The target is the DNA/RNA-binding protein Alba from Nitrososphaerota: MIPQIIIGKKPLLRYVTACLTTFNSGSNRVVLRARGRRISSCVDVVNMLRKGFLVDITIERISIGTEKISIDNKEKNISYIEIVLRR

The starting minibinder is: SSSRRRAQIKFLRELLKFLRRYLRAISGGGGSSSDDDDDDDDDDDDDAFSDFEFSEENKEVLQEIIRQIERRLRALQ

Predicted structure:
Amino acid sequence: MIPQIIIGKKPLLRYVTACLTTFNSGSNRVVLRARGRRISSCVDVVNMLRKGFLVDITIERISIGTEKISIDNKEKNISYIEIVLRR
Amino acid sequence: SSSRRRAQIKFLRELLKFLRRYLRAISGGGGSSSDDDDDDDDDDDDDAFSDFEFSEENKEVLQEIIRQIERRLRALQ
């Protein structure tokens, strides 16, 4: 099972820390997931990890798409990204 | 290039500062504040970080990460 981190409104360094903690606890993969405006934040987290060179990581997979959400009883589409990082 | 190296050093210093504050918060039994964030209303987000219990194992992992950053900074400077 691959640990999943959902990117939200916390400072980006908290998500970077979560990724580092996951890798240093013995996992060799982590999935970053984000929707809508958080997609750019997700990419930023990945770029920060690569900039640091603290862990040799590979972007194993990037998946993008659309999912349906309900807002005020109306169905709307929102973009998402999933990035699988492997060390 | 020297500009890439400077950017890397700046990032690692910011990360190191953040991790030291975080380690203090989980070690001291009470964060002096919620990480000194100027926007501290994000308790609703779901991420793997919020699922970690404060534990000795987590402290040791964070300490090792801090040591890795310190070593990397020495090599870059």
């Amino acid at each position: 099972m691959i640990p999943q981190i959902i990117i939200g409104k916390k400072p980006l360094l908290r998500y970077v820390t979560a990724c580092l903690t996951t890798f240093n606890s013995g996992s060799n993969r982590v999935v970053l997931r984000a929707r809508g405006r958080r997609i750019s934040s997700c990419v930023d987290v990945v770029n920060m990890l690569r900039k640091g060179f603290l862990v040799d990581i590979t972007i194993e997979r990037i998946s993008i798409g659309t999912e349906k959400i309900s807002i005020d009883n109306k169905e709307k589409n929102i973009s998402y990204i999933e990035i699988v990082l492997r060390r | 290039s020297s500009s890439r190296r400077r950017a890397q050093i700046k990032f690692l210093r910011e990360l190191l500062k953040f991790l030291r504050r975080y380690l203090r918060a989980i070690s001291g039994g009470g964060g002096s504040s919620s990480d000194d964030d100027d926007d501290d209303d994000d308790d609703d987000d779901d991420d793997a970080f919020s699922d970690f219990e404060f534990s000795e194992e987590n402290k040791e992992v964070l300490q090792e990460i801090i040591r890795q950053i310190e070593r990397r900074l020495r090599a870059l400077q």

All structures and binding outcomes here are computational predictions, not measurements.

What does Q8R+E14K+Q68E do to the starting binder, which serves as the first baseline?

Predicted affinity falls, and the variant has no reliable pose. In the baseline's first helix, Q8 rests on target F53 and E14 grazes target L13, while Q68 in the third helix hydrogen-bonds to target N24. Positive charge near the target's basic residues may be unwelcome, or the hydrogen bond may suffer, but the edits cannot be separated.

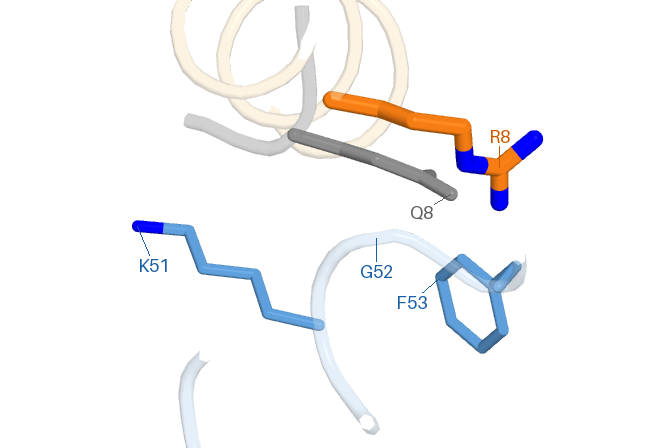
Q8R near target K51, G52 and F53, with the old side chain gray, the new one orange and target residues blue. Each close-up shows one of several predicted models, with close polar atoms joined by dashes; some don't hold up in repeat predictions, and the text doesn't count them.

How does F18Y+N58H fare?

It is a better predicted binder and becomes the baseline. Binder Y18 keeps the phenylalanine's packing on target L13 and R14. In the third helix, N58 has no steady partner, whereas H58 lies against target T21. The added ring contact is a plausible source of the gain, though neither edit is tested alone.

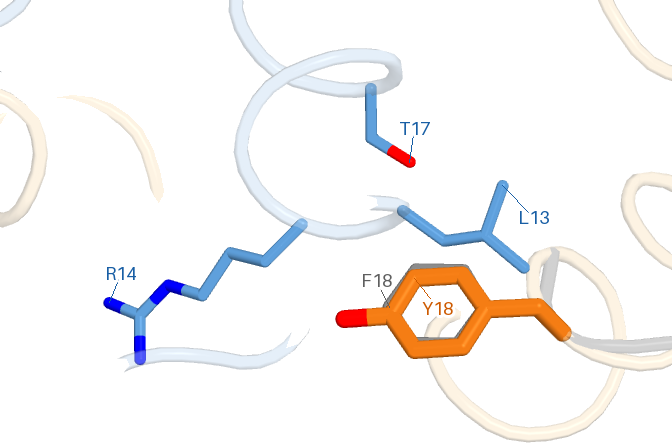
F18Y beside target L13, R14 and T17.

What follows from Y18I+F52S+E53Y?

Predicted affinity drops sharply, leaving no trustworthy pose. Isoleucine removes the flat ring that covers target L13 and R14. Binder F52 and E53, in the second helix, have no steady target contact in this baseline, although F52 could help hold the binder's helices together.

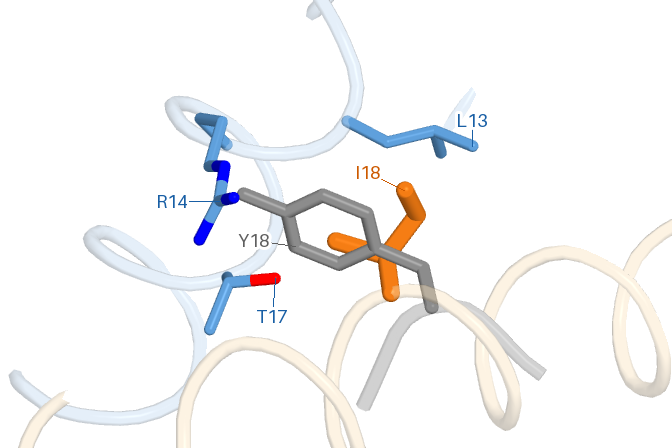
Y18I with target L13, R14 and T17.

And if the edits are L19H+D39Q?

They are predicted to impair binding severely, and the variant cannot be placed with confidence. Binder L19 packs on target T17, while D39 sits in the acidic loop without a stable partner. A polar ring may fit poorly where leucine meets the threonine, which makes L19H the likelier cause.

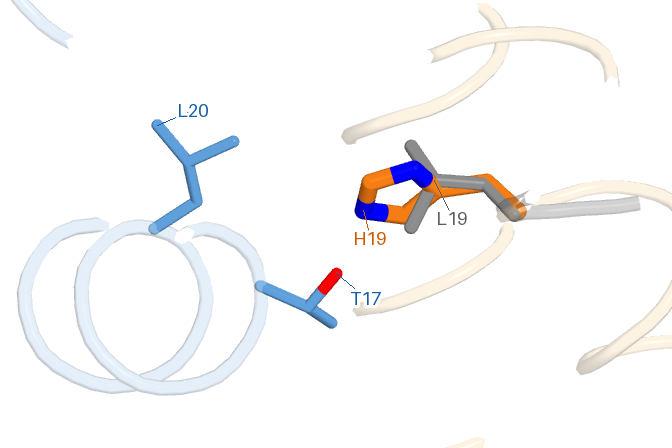
L19H near target T17 and L20.

What happens when the third helix takes L62M+I65L+I69T?

The result is a much poorer predicted binder. M62 packs on target T17, which L62 only brushes, and binder R72 gains contact with target F53. However, L65 keeps only target L20 of the isoleucine's partners, L20 and N24, and the smaller, polar T69 lets go of target L54. These losses appear to outweigh the additions.

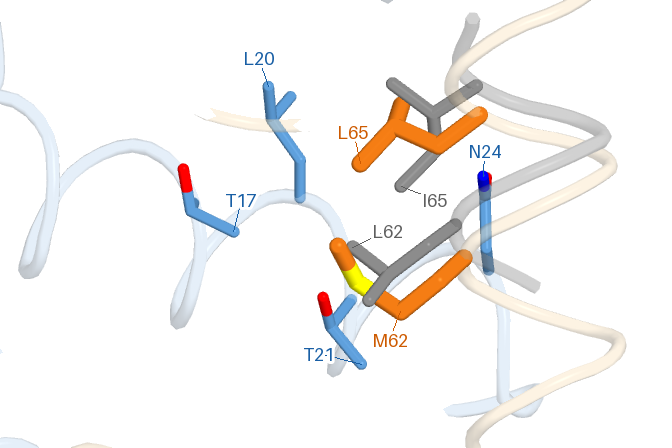
I65L and L62M among target T17, L20, T21 and N24.

Where does D37Q+I69D lead?

Predicted affinity falls steeply, and no dependable pose emerges. Binder D37 is a loop residue with no lasting contact, but I69 lies against target L54. Aspartate would put a charge beside that leucine. Both variants with a polar residue at 69 do badly, suggesting a hydrophobic preference, though both carry other edits.

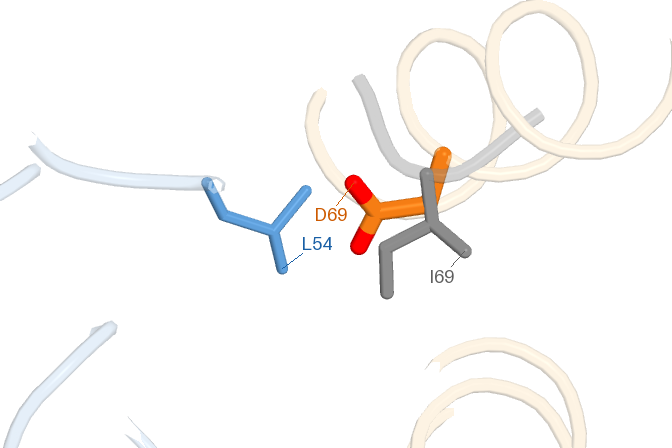
I69D beside target L54, with the variant laid onto the baseline's pose.

What is the effect of D46E+D47W in the second helix?

The pair is predicted to impair binding. Neither aspartate holds a steady contact. E46 now grazes the target's R35, I69 and S70, and W47 packs on its I6, R33, R35 and E67. These new contacts do not explain the decline, but they show that touching more surface need not help.

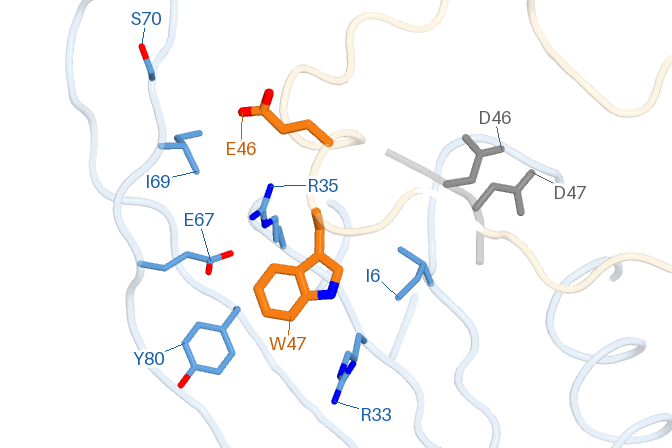
D47W and D46E near target I6, R33, R35, E67, I69, S70 and Y80, with the old binder laid onto the new pose.

How does the binder respond to F11H+D40E?

Its predicted affinity is far lower, and its placement becomes uncertain. F11, in the first helix, packs against target M48, K51 and G52, whereas loop residue D40 only skims target K9. Histidine is smaller and more polar than phenylalanine, so it probably matches this largely nonpolar patch less well.

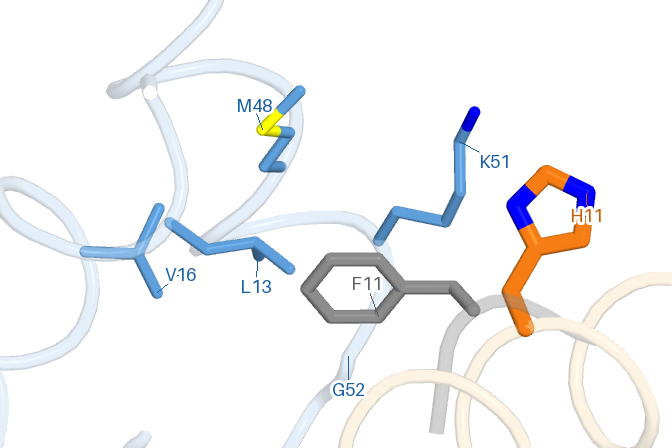
F11H on the baseline's pose, among target L13, V16, M48, K51 and G52.

What comes of D46V+D47K+V61I?

This is a much better predicted binder, and it becomes the baseline. In the third helix, V61 packs on target T21 and N24, while the longer I61 packs on T21 and S25. Binder Y22 also gains contact with target R14. V46 only grazes target K10, and K47, like the aspartates, has no steady partner. A closer fit at 61 or less crowded negative charge in the second helix could each contribute.

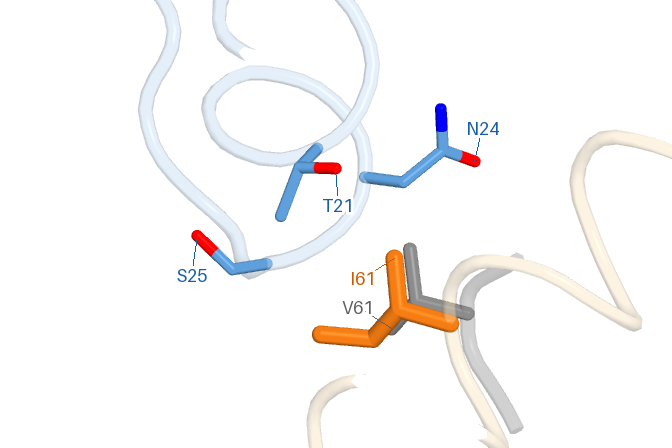
V61I beside target T21, N24 and S25.

How does D38E+I65L compare with this baseline?

Predicted affinity falls. E38 gives up the aspartate's faint contact with target K9 and K10, and L65 again keeps target L20 but loses N24. Binder L62 gains packing on target T21 as binder F52 loses it. Leucine branches farther from the backbone than isoleucine, so shape may matter here even at equal size.

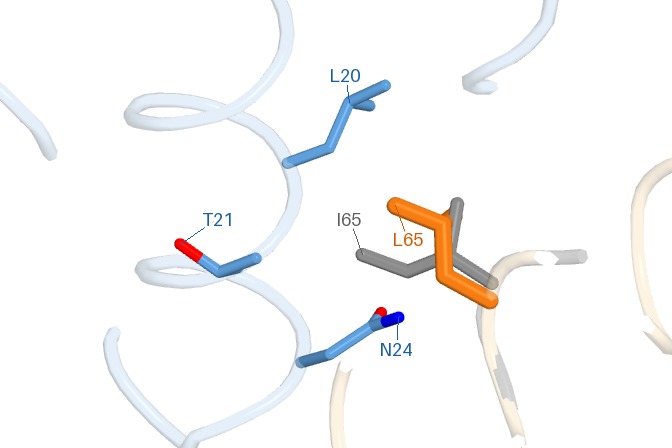
I65L near target L20, T21 and N24.

What about A7E+D45Y+I65L?

The combination is predicted to impair binding greatly. The pose shifts, with E7 packing on target K51, which the alanine only brushes, and Y45 lying on target Q4 and I5 where D45 grazes I6. Binder L15 gains target F53, but binder F52 leaves T21 and L65 again misses N24. That recurring loss points toward isoleucine at 65, although I65L is never tested alone.

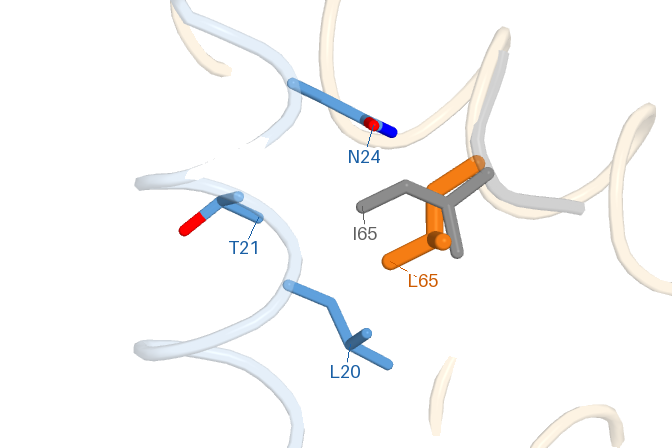
I65L with target L20, T21 and N24.

What does L12D+Y18F+R72K do?

It yields a far poorer predicted binder with no credible pose. In the baseline, L12 covers target G52, Y18 meets target L13 and R14, and R72 rests on target L54. Glycine has no side chain, so aspartate at 12 would press a charge close to the target's backbone. That seems more disruptive than the other, conservative edits.

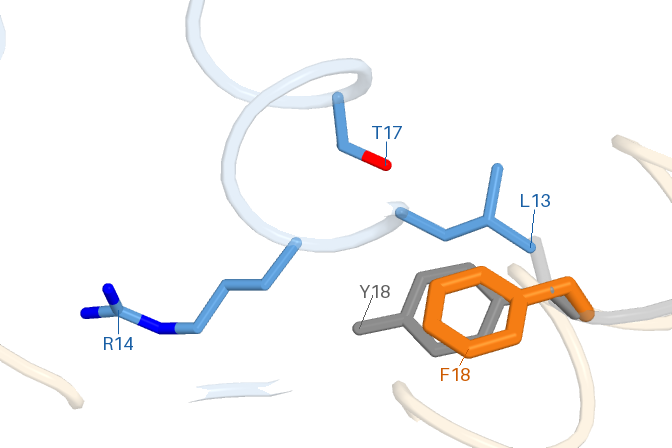
Y18F beside target L13, R14 and T17.

How does Y18F+D42I+E64R turn out?

Predicted affinity is about unchanged, and the baseline stays. The pose shifts, but F18 still packs on target L13 and R14. I42 loses the aspartate's light contacts with target G8, K9, K10 and Y15, while R64 hydrogen-bonds to the backbone of target N24, which E64 only grazes. Effects may cancel, but the ring at 18 seems to matter more than its hydroxyl.

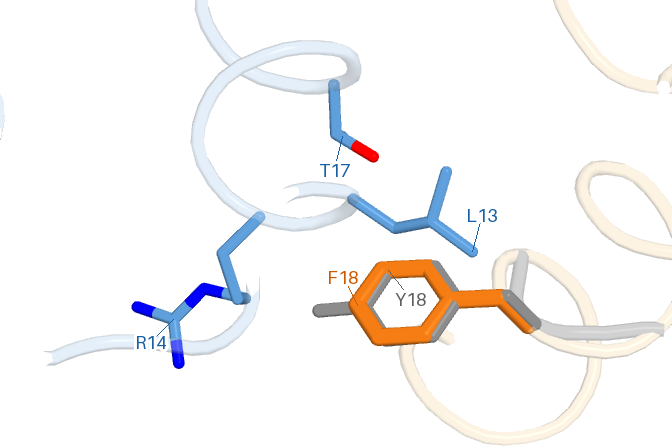
Y18F near target L13, R14 and T17.

What results from Y22V+D44E+I61T?

Predicted affinity declines sharply. Y22, in the first helix, hydrogen-bonds to target R14 and packs on R14 and T17, and the short valine keeps none of this. T61 meets target T21 and N24 instead of T21 and S25, while position 44 has no steady contact either way. In the shifted pose, binder F52 and F54 reach target A18 and T17 respectively, apparently without making up for the tyrosine or isoleucine.

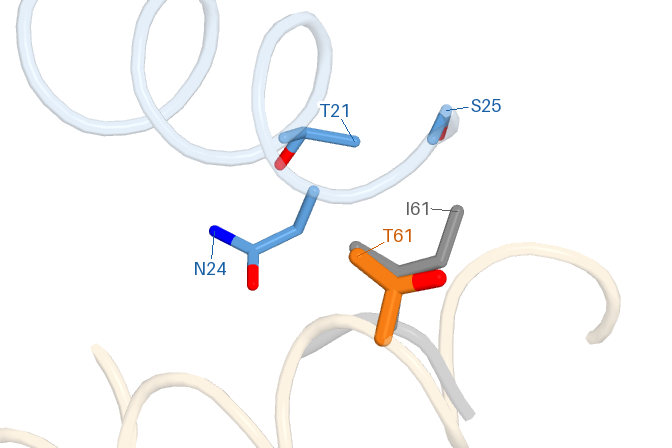
I61T beside target T21, N24 and S25.

And with Y18D+Y22V+D38A?

The variant is a much poorer predicted binder, and no pose can be trusted. Both tyrosines that meet target R14 are gone, along with the loop aspartate that skims target K9 and K10. Aspartate at 18 could in principle pair with the arginine, but it probably cannot replace a ring's packing on R14 and L13.

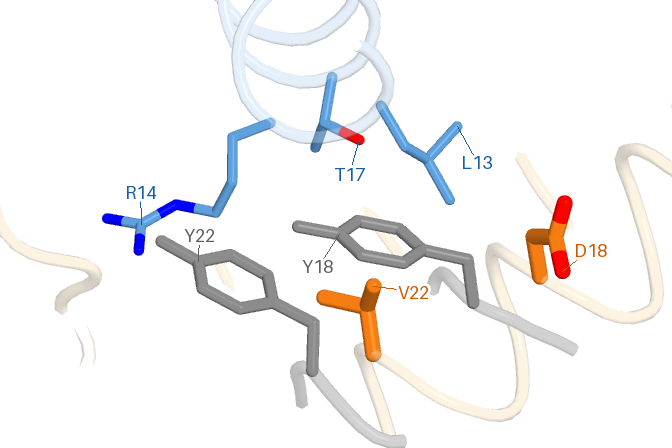
Y18D and Y22V near target L13, R14 and T17.

What is the outcome of F11Y+D38N+V46T?

These edits are predicted to impair binding heavily, and the complex has no reliable structure. Binder F11 nestles among target L13, M48, K51 and G52, whereas D38 and V46 only brush the target's lysine loop. A hydroxyl may be hard to accommodate at 11, which would agree with the histidine result, though the other edits could contribute.

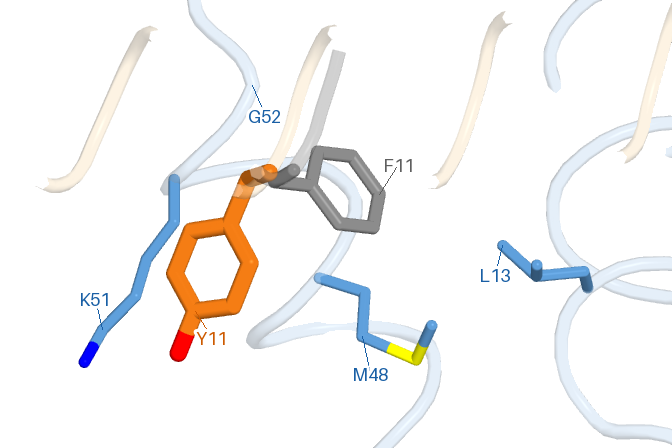
F11Y among target L13, M48, K51 and G52.

How does L15H+F49N+I65N fare?

Predicted affinity plunges, with no convincing pose. Binder L15 lightly touches target L13, V16, T17 and L20, I65 packs on target L20 and N24, and F49 has no steady target contact. Each edit makes a hydrophobic side chain polar, which could weaken the interface, the binder's own core, or both.

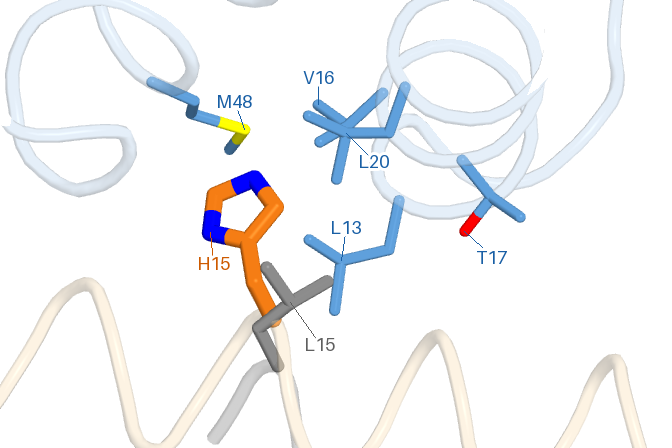
L15H on the baseline's pose, near target L13, V16, T17, L20 and M48.

The best design carries F18Y+N58H+D46V+D47K+V61I and is a far better predicted binder than the start, with a confidently modelled interface: SSSRRRAQIKFLRELLKYLRRYLRAISGGGGSSSDDDDDDDDDDDVKAFSDFEFSEEHKEILQEIIRQIERRLRALQ

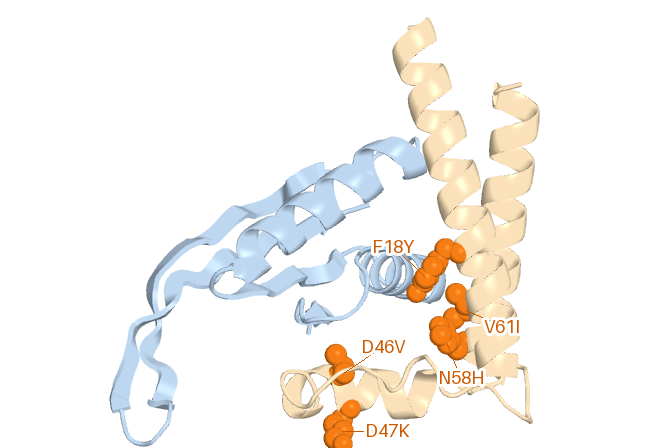
The final complex, with the target pale blue, the binder pale orange and side chains that differ from the start as orange spheres.

The predictions favor a binder that covers the target's helical face from L13 to S25 and the neighboring patch from M48 to L54. In the binder's first helix, that means phenylalanine at 11, leucines at 12 and 19 against target G52 and T17, an aromatic ring at 18, and tyrosine at 22 to pack on and hydrogen-bond to target R14.

In the third helix, they favor H58 and I61 at target T21, isoleucine at 65 spanning target L20 and N24, Q68 hydrogen-bonded to N24, and a hydrophobic residue at 69, with R72 resting on target L54. Binder F52 adds packing on target T21, and binder D41 and E53 form salt bridges with target R38 and R14 respectively.

Because every variant combines edits, these preferences are inferences. The predictions argue against polar or charged replacements at 11, 12, 15, 19, 65 and 69, against losing the rings at 18 and 22, against leucine at 65, and against adding bulk in the second helix merely to reach more of the target.